# Designing a nanobody against a Kribbella recombinase-domain protein

The target is a resolvase/invertase-type recombinase catalytic domain-containing protein from Kribbella antibiotica, or possibly one domain of it. The site spans helices, strands and adjoining loops, and the binder is a 116-residue nanobody. All structures and binding effects described here are computed, not measured.

Target sequence: MKVVAYARWLEHLSETDIGEIQSKLFRAAHSRGLTVHYMFIDEPEGQHIFDIAISQLTRDGKKYFIVPSLEHLNHIEWGSPLKVVERLTFHKVEVIIVPQ

Starting nanobody: EVQLVESGGGLVQAGGSLRLFCAASGFTVSNYLMAWLRQAPGKRREWVALIESDGRIKYADSVKDRFTISRDNAKNTVSLQMNSLKPEDTAIYFCARFGVFYRNLWGQGTQVTVSS

A model of the two together, with the target as the first chain:
Amino acid sequence: MKVVAYARWLEHLSETDIGEIQSKLFRAAHSRGLTVHYMFIDEPEGQHIFDIAISQLTRDGKKYFIVPSLEHLNHIEWGSPLKVVERLTFHKVEVIIVPQ
Amino acid sequence: EVQLVESGGGLVQAGGSLRLFCAASGFTVSNYLMAWLRQAPGKRREWVALIESDGRIKYADSVKDRFTISRDNAKNTVSLQMNSLKPEDTAIYFCARFGVFYRNLWGQGTQVTVSS
Repeated sequence: MKVVAYARWLEHLSETDIGEIQSKLFRAAHSRGLTVHYMFIDEPEGQHIFDIAISQLTRDGKKYFIVPSLEHLNHIEWGSPLKVVERLTFHKVEVIIVPQ
Repeated sequence: EVQLVESGGGLVQAGGSLRLFCAASGFTVSNYLMAWLRQAPGKRREWVALIESDGRIKYADSVKDRFTISRDNAKNTVSLQMNSLKPEDTAIYFCARFGVFYRNLWGQGTQVTVSS
């Protein structure tokens, strides 16, 4: 089992906002009985941390990818956020989008 | 104070080798995912190699079989052995730490230049 949380430090988010996002991701995992293995925070328009996060989802077993909203999956080379979710789901990754 | 400091970069001819070192202070490298990334001029930063806390290692396809990541827990360092270097490997190389509840931690980077 591998649980990866991912967010971007979007330009409109303050440091306090990032801390709250991290707390929400952790609580969403905990409420499902999951323990987060890695918490990745990427740059607003960067993708290199996303690539590391995805590299952790190639193991056998159950795989979880937790994001705070689809906005954090914008500008991924794979396409729109929904295309990103579709591709992850095709590779048997459970995508959790945290309710606001 | 947590810190990562890279060293070992330099100028090398194509086909040559270099070994990069990443010295960590303020935390234990074996408790985290440690990675090497690189950024070539005009390109996005890309991951190169990583080692997980449990010792599992992964490489980007472009460096597989030429680069070797290793960890020395006694010295609290992570190393990157780079063999059969190509001009395309020219970049600033960064060491990074990933974990739970921490911001990503980066070193300052070390320049590697491969001449043809």

Residues are numbered sequentially along each chain, not by an antibody scheme. Each mutant makes replacements in the incumbent, the best nanobody so far, and is compared with it.

## Mutant 1

What does leucine in place of Phe101, in CDR3, do?

Result: Predicted binding is essentially unchanged, and the incumbent stays. Phenylalanine only grazes target Met39, and leucine only grazes target Gln22 and Met39, suggesting that neither contributes much.

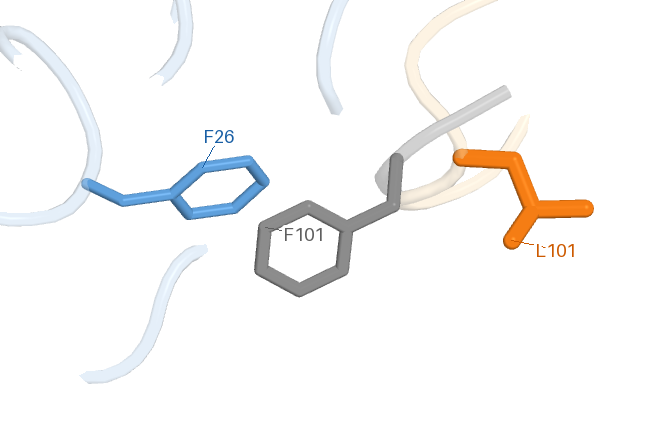
Leucine in place of Phe101 near target Phe26, with the old side chain gray, the new one orange and target residues blue. Each close-up shows one of several predicted models, with close polar atoms joined by dashes; only those that persist from model to model count as bonds in the text.

## Mutant 2

How does aspartate in place of Leu33, in CDR1, fare?

Result: It comes out far behind in the prediction. Leu33 rests against target Tyr38 and Gln56, whereas the mutant has no reliable modelled pose. A charged carboxylate probably suits this packing role poorly.

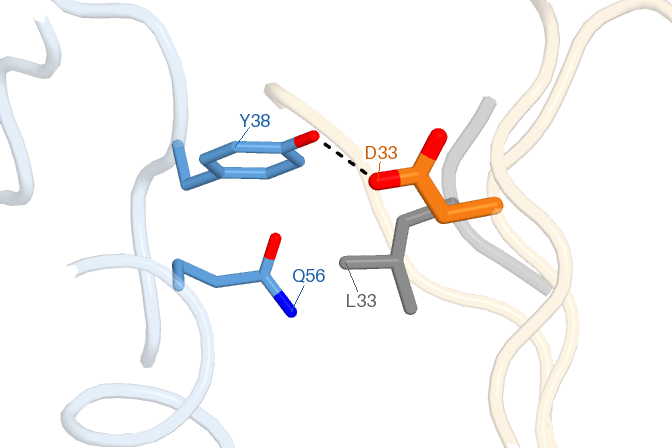
Aspartate in place of Leu33, with target Tyr38 and Gln56.

## Mutant 3

What if CDR3 takes valine in place of Phe98, tyrosine in place of Arg103 and valine in place of Asn104?

Result: Predicted binding is greatly reduced, and the pose becomes uncertain. In the incumbent, Phe98 covers the target's hydrophobic Phe40, Ile49 and Ile52. Arg103 meets target Trp9 and forms a salt bridge with target Glu15, while Asn104 hydrogen-bonds to the backbone of target Ile41. Disturbing any of these could be responsible.

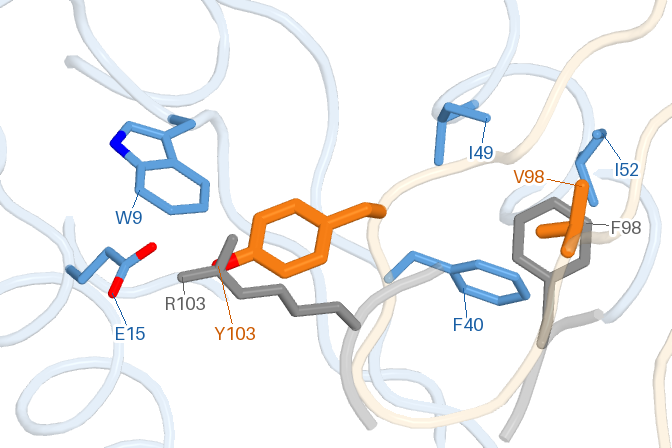
Valine in place of Phe98 and tyrosine in place of Arg103, with target Trp9, Glu15, Phe40, Ile49 and Ile52.

## Mutant 4

What follows from glycine in place of Leu50, in CDR2?

Result: It is predicted to be strongly deleterious, with no dependable pose. Leu50 only brushes target Ile52, Ser55 and Gln56, so its direct contacts do not explain so large a loss.

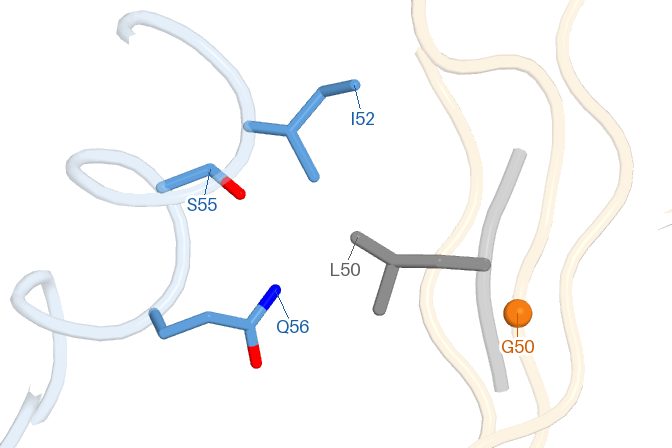
Glycine in place of Leu50, with target Ile52, Ser55 and Gln56.

## Mutant 5

How does aspartate in place of Ser53, in CDR2, fare?

Result: Predicted binding is greatly improved, and this mutant becomes the incumbent. Serine scarcely reaches target Tyr38, whereas aspartate hydrogen-bonds to it. The longer side chain probably brings a good acceptor within reach of the tyrosine hydroxyl.

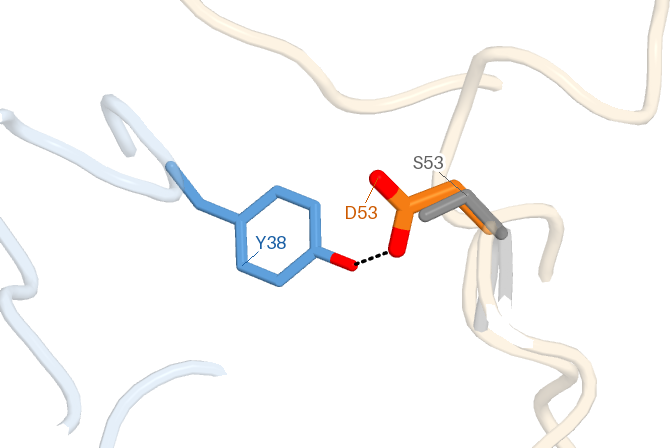
Aspartate in place of Ser53, with target Tyr38.

## Mutant 6

What about proline in place of Leu33, tyrosine in place of Arg56 and leucine in place of Val100, one in each CDR?

Result: The mutant scores far below the incumbent and cannot be placed reliably. Beforehand, Leu33 contacts target Tyr38, Ile52 and Gln56, Arg56 lies against the like-charged target Arg59, and Val100 meets target Phe26 while its backbone bonds to target Gln22. Any relief of charge repulsion is apparently outweighed, perhaps by proline distorting CDR1.

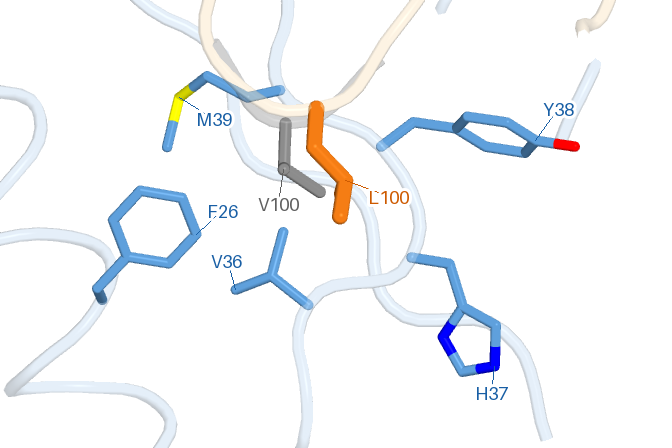
Leucine in place of Val100, with target Phe26 and Val36 through Met39.

## Mutant 7

What happens with arginine in place of Leu33, tyrosine in place of Phe98 and leucine in place of Tyr102?

Result: Together they are predicted to diminish binding sharply, leaving no trustworthy pose. Tyr102, in CDR3, nestles among target Trp9, Glu15, Ile18, Gly19, Gln22 and Ile41, and hydrogen-bonds to that glutamate. Leucine lacks its ring and hydroxyl, while the other replacements add polarity at packing positions, so all three are suspect.

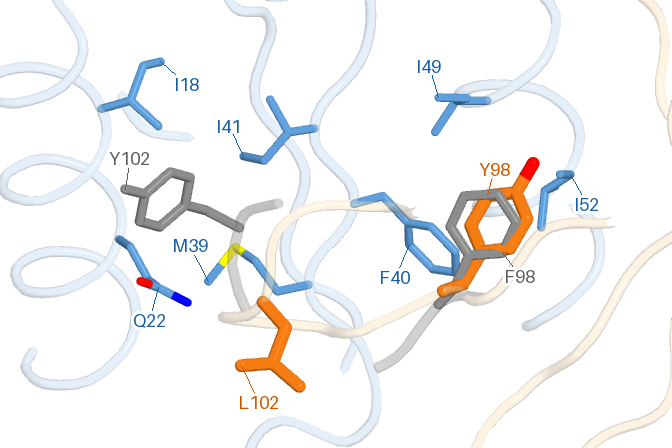
Leucine in place of Tyr102 and tyrosine in place of Phe98, overlaid on the earlier design's pose, with target Ile18, Gln22, Phe40, Ile41, Ile49 and Ile52.

## Mutant 8

How do glutamine in place of Glu52 and tryptophan in place of both Phe98 and Phe101 fare?

Result: They come out far behind in the prediction, with the pose unresolved. Glu52, in CDR2, pairs with target Lys2 and leans on target Gln56. Neutral glutamine cannot keep that salt bridge, and the tryptophans may crowd the interface, but the effects are not separated.

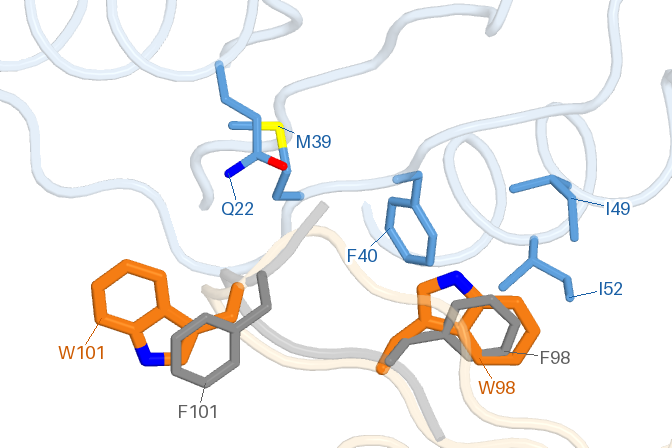
Tryptophan in place of Phe98 and Phe101, with target Gln22, Met39, Phe40, Ile49 and Ile52.

## Mutant 9

What comes of tyrosine in place of Leu33, isoleucine in place of Glu52 and tyrosine in place of Phe101?

Result: Predicted binding is heavily reduced, and no convincing pose emerges. Isoleucine removes the charge facing target Lys2, and a ring may not fit where Leu33 meets target Tyr38. Phe101 has little contact to lose.

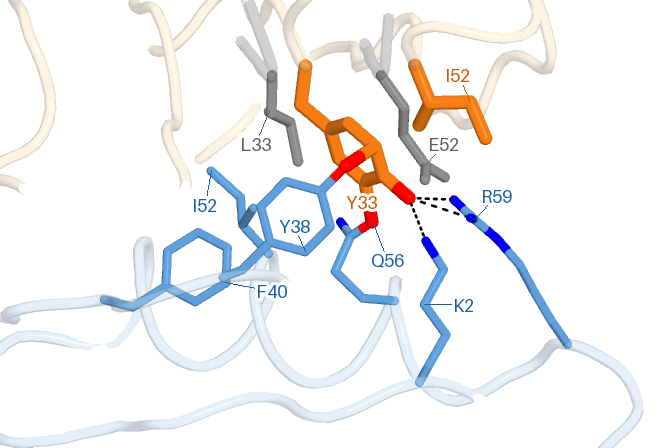
Tyrosine in place of Leu33 and isoleucine in place of Glu52, with target Lys2, Tyr38, Ile52, Gln56 and Arg59.

## Mutant 10

What if CDR3 carries methionine in place of Phe98, isoleucine in place of Gly99 and leucine in place of Phe101?

Result: This scores far below the incumbent, without a reliable pose. Gly99 makes a backbone-to-backbone hydrogen bond with target Met39, a close approach that branched isoleucine may hinder, while methionine gives up Phe98's ring. These are the likelier causes, since Leu101 alone is predicted to be neutral in mutant 1.

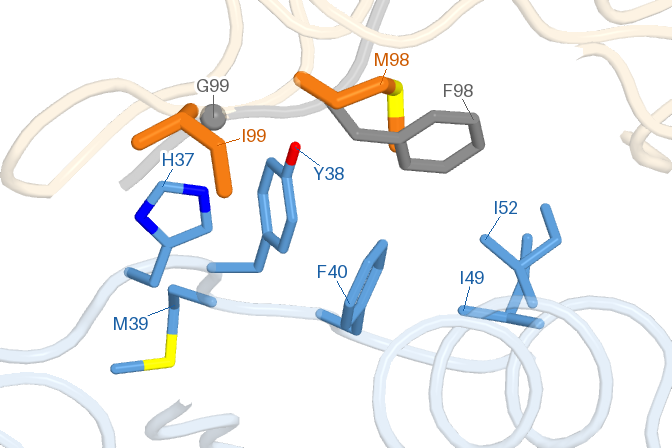
Methionine in place of Phe98 and isoleucine in place of Gly99, with target His37 through Phe40, Ile49 and Ile52.

## Mutant 11

What does histidine in place of Leu50 do?

Result: Predicted binding is reduced. Histidine turns a faint contact with target Gln56 into a hydrogen bond, but binder Leu33 and Glu52 both lose their packing against that residue. The bond seems not to repay the disruption.

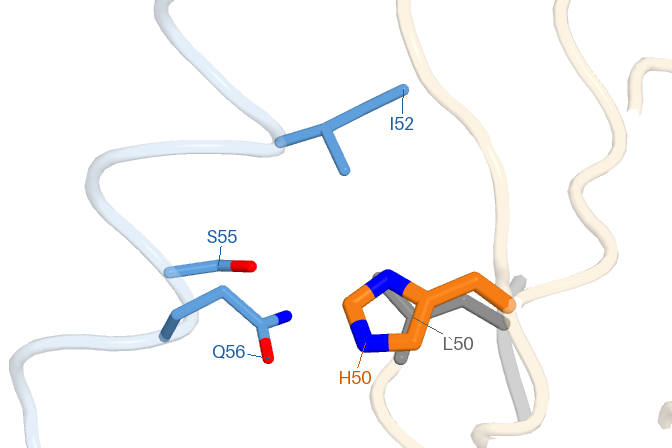
Histidine in place of Leu50, with target Ile52, Ser55 and Gln56.

## Mutant 12

What about tyrosine in place of both Leu33 and Phe98, with threonine in place of Lys58?

Result: The combination is predicted to be strongly deleterious, and its placement is uncertain. Lys58, in CDR2, lies along target Ser55 and hydrogen-bonds to target Thr58. Threonine may be too short to do the same, and either tyrosine could upset hydrophobic packing around target Ile52.

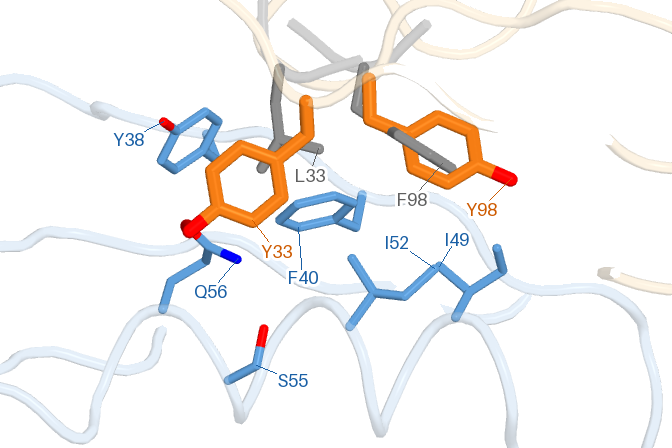
Tyrosine in place of Leu33 and Phe98, with target Tyr38, Phe40, Ile49, Ile52, Ser55 and Gln56.

## Mutant 13

How does tryptophan in place of Leu33 fare?

Result: It scores far below the incumbent and yields no credible pose. Together with mutant 2, this suggests that the space beside target Tyr38, Ile52 and Gln56 suits a side chain both nonpolar and moderate in size.

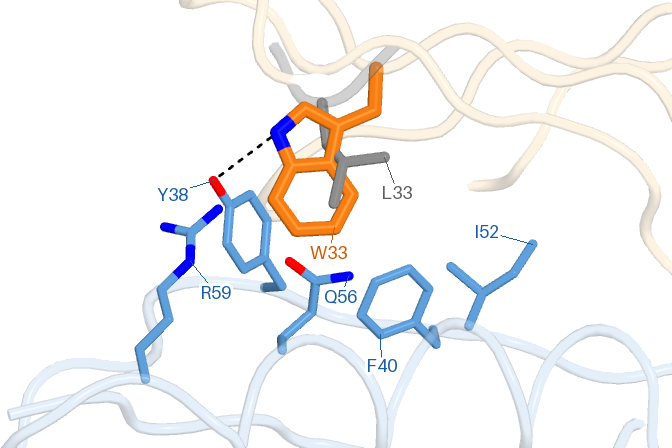
Tryptophan in place of Leu33, with target Tyr38, Phe40, Ile52, Gln56 and Arg59.

## Mutant 14

What does glycine in place of Leu50 do now that the binder carries Asp53?

Result: Predicted binding is again greatly reduced. Glycine makes no lasting contact, and binder Leu33, Leu37 and Trp47 lose their packing against target Ile52, His48 and Asp51, respectively. Leu50 probably braces the surrounding interface.

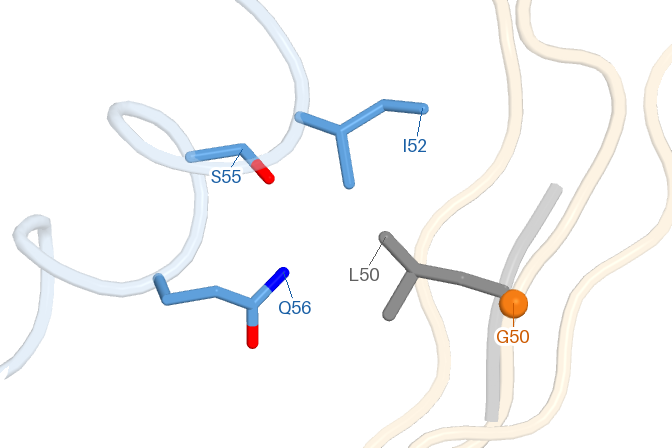
Glycine in place of Leu50, with target Ile52, Ser55 and Gln56.

## Mutant 15

What follows from tyrosine in place of Phe101?

Result: It comes out ahead in the prediction and is carried forward. Either ring only skims target Gln22 and Met39, so local contacts do not explain the gain. Elsewhere, framework Arg44 and Trp47 gain packing against target Gln47 and Ser55, respectively, while binder Leu33 loses target Ile52, hinting at a small shift in the pose.

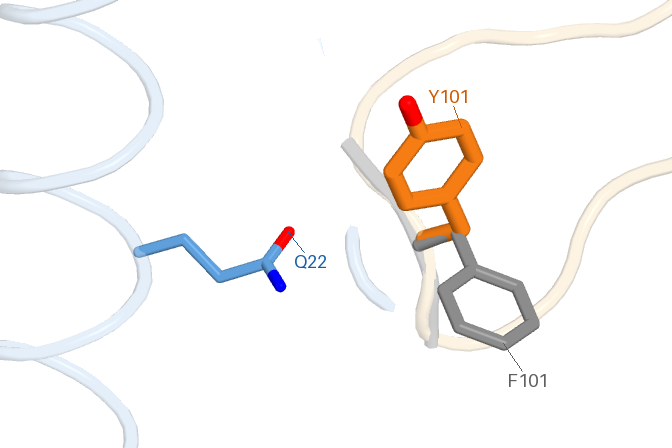
Tyrosine in place of Phe101, with target Gln22.

## Mutant 16

What happens with asparagine in place of Leu50?

Result: It is predicted to diminish binding. Asparagine hydrogen-bonds to target Gln56, and binder Glu52 gains packing and a hydrogen bond with target Tyr38. However, binder Arg44 and Lys58 stop packing against target Gln47 and Ser55, respectively. As with histidine, polar bonds seem a poor substitute for leucine's support.

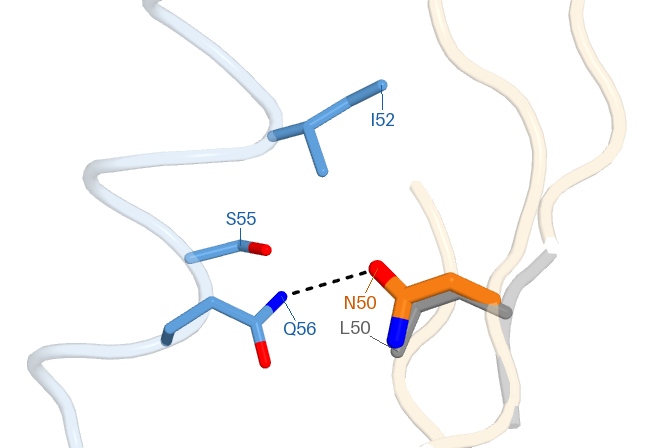
Asparagine in place of Leu50, with target Ile52, Ser55 and Gln56.

## Mutant 17

How does leucine in place of Gly99 fare?

Result: It falls far behind in the prediction. The backbone bond to target Met39 survives, but binder Glu52 loses its packing against target Gln56 and its salt bridge to target Arg59. Binder Lys58 loses its packing against target Ser55, and binder Arg56 nears the like-charged target Lys2. Added bulk in CDR3 may push CDR2 out of position.

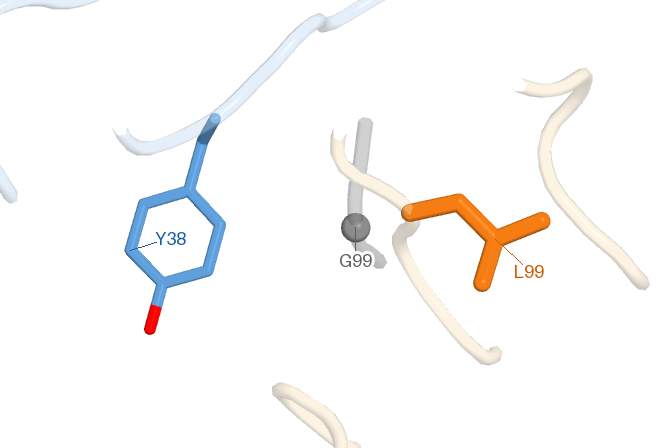
Leucine in place of Gly99, with target Tyr38.

## Mutant 18

What comes of isoleucine in place of Met34, alanine in place of Val100 and glutamine in place of Asn104?

Result: The set is predicted to boost binding, and all three enter the incumbent. Position 34, in CDR1, has no persistent target contact either way, and Ala100 retains the backbone bond to target Gln22. The longer Gln104 keeps the bond to target Ile41's backbone and also packs against that residue, a plausible contribution that is not tested alone.

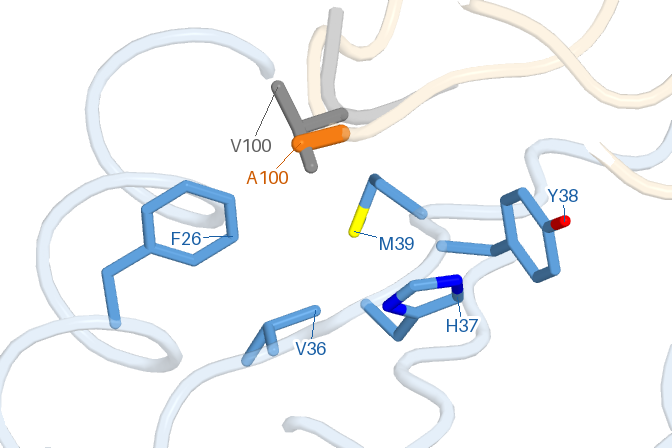
Alanine in place of Val100, with target Phe26 and Val36 through Met39.

## Mutant 19

What does valine in place of Ala100 do?

Result: It is predicted to be neutral, so alanine stays. Valine keeps the backbone bond to target Gln22 and adds packing against target Phe26, to no evident advantage. The previous gain therefore probably comes from binder Ile34, Gln104 or both.

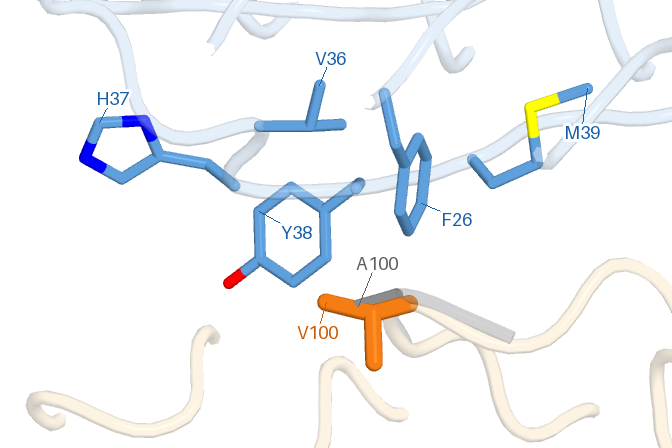
Valine in place of Ala100, with target Phe26 and Val36 through Met39.

## What does this target want from a binder?

The best design overall is mutant 18, far ahead of the start in the prediction. It carries the replacements Ile34, Asp53, Ala100, Tyr101 and Gln104, and its interface is modelled with confidence.

Final nanobody: EVQLVESGGGLVQAGGSLRLFCAASGFTVSNYLIAWLRQAPGKRREWVALIEDDGRIKYADSVKDRFTISRDNAKNTVSLQMNSLKPEDTAIYFCARFGAYYRQLWGQGTQVTVSS

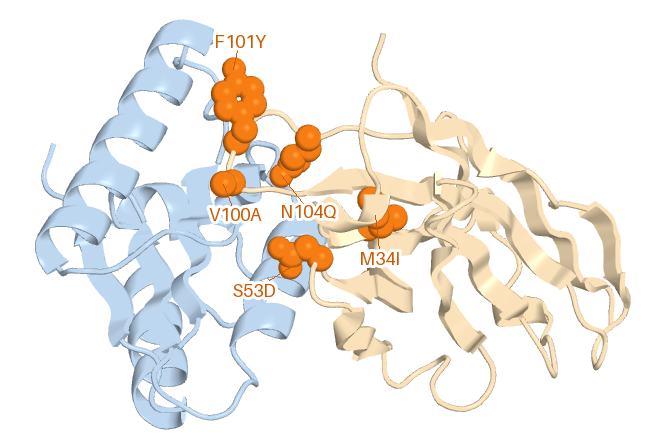
The final complex, with the target pale blue, the binder pale orange and side chains that differ from the start as orange spheres.

The predictions favor a hydrophobic center, with binder Phe98 against target Phe40, Ile49 and Ile52, and framework Leu37, Trp47 and Trp106 along the target helix bearing His48 and Ile52. Leucine is preferred at binder position 33, apparently for fit, and at 50, apparently for support.

Around this center, they favor binder Asp53, which in the final model hydrogen-bonds to target His37 and Tyr38. The best design also keeps acidic Glu52 and Asp54 facing the target's basic Lys2 and Arg59 patch, and Lys58 reaching target Thr58.

In CDR3, the favored pattern is glycine at 99 against target Met39, tyrosine at 101, a broadly packed Tyr102, Arg103 paired with target Glu15, and Gln104 against target Ile41. Alanine and valine serve about equally at 100. The case for binder Glu52, Lys58, Phe98, Tyr102, Arg103 and Gln104 rests only on contacts and combined replacements, and Asp54 and the framework contacts are untested.

The predictions argue against aspartate or a large ring at binder position 33, glycine or polar side chains at 50, and bulk at 99. They also disfavor a new hydrogen bond that comes at the cost of neighboring packing.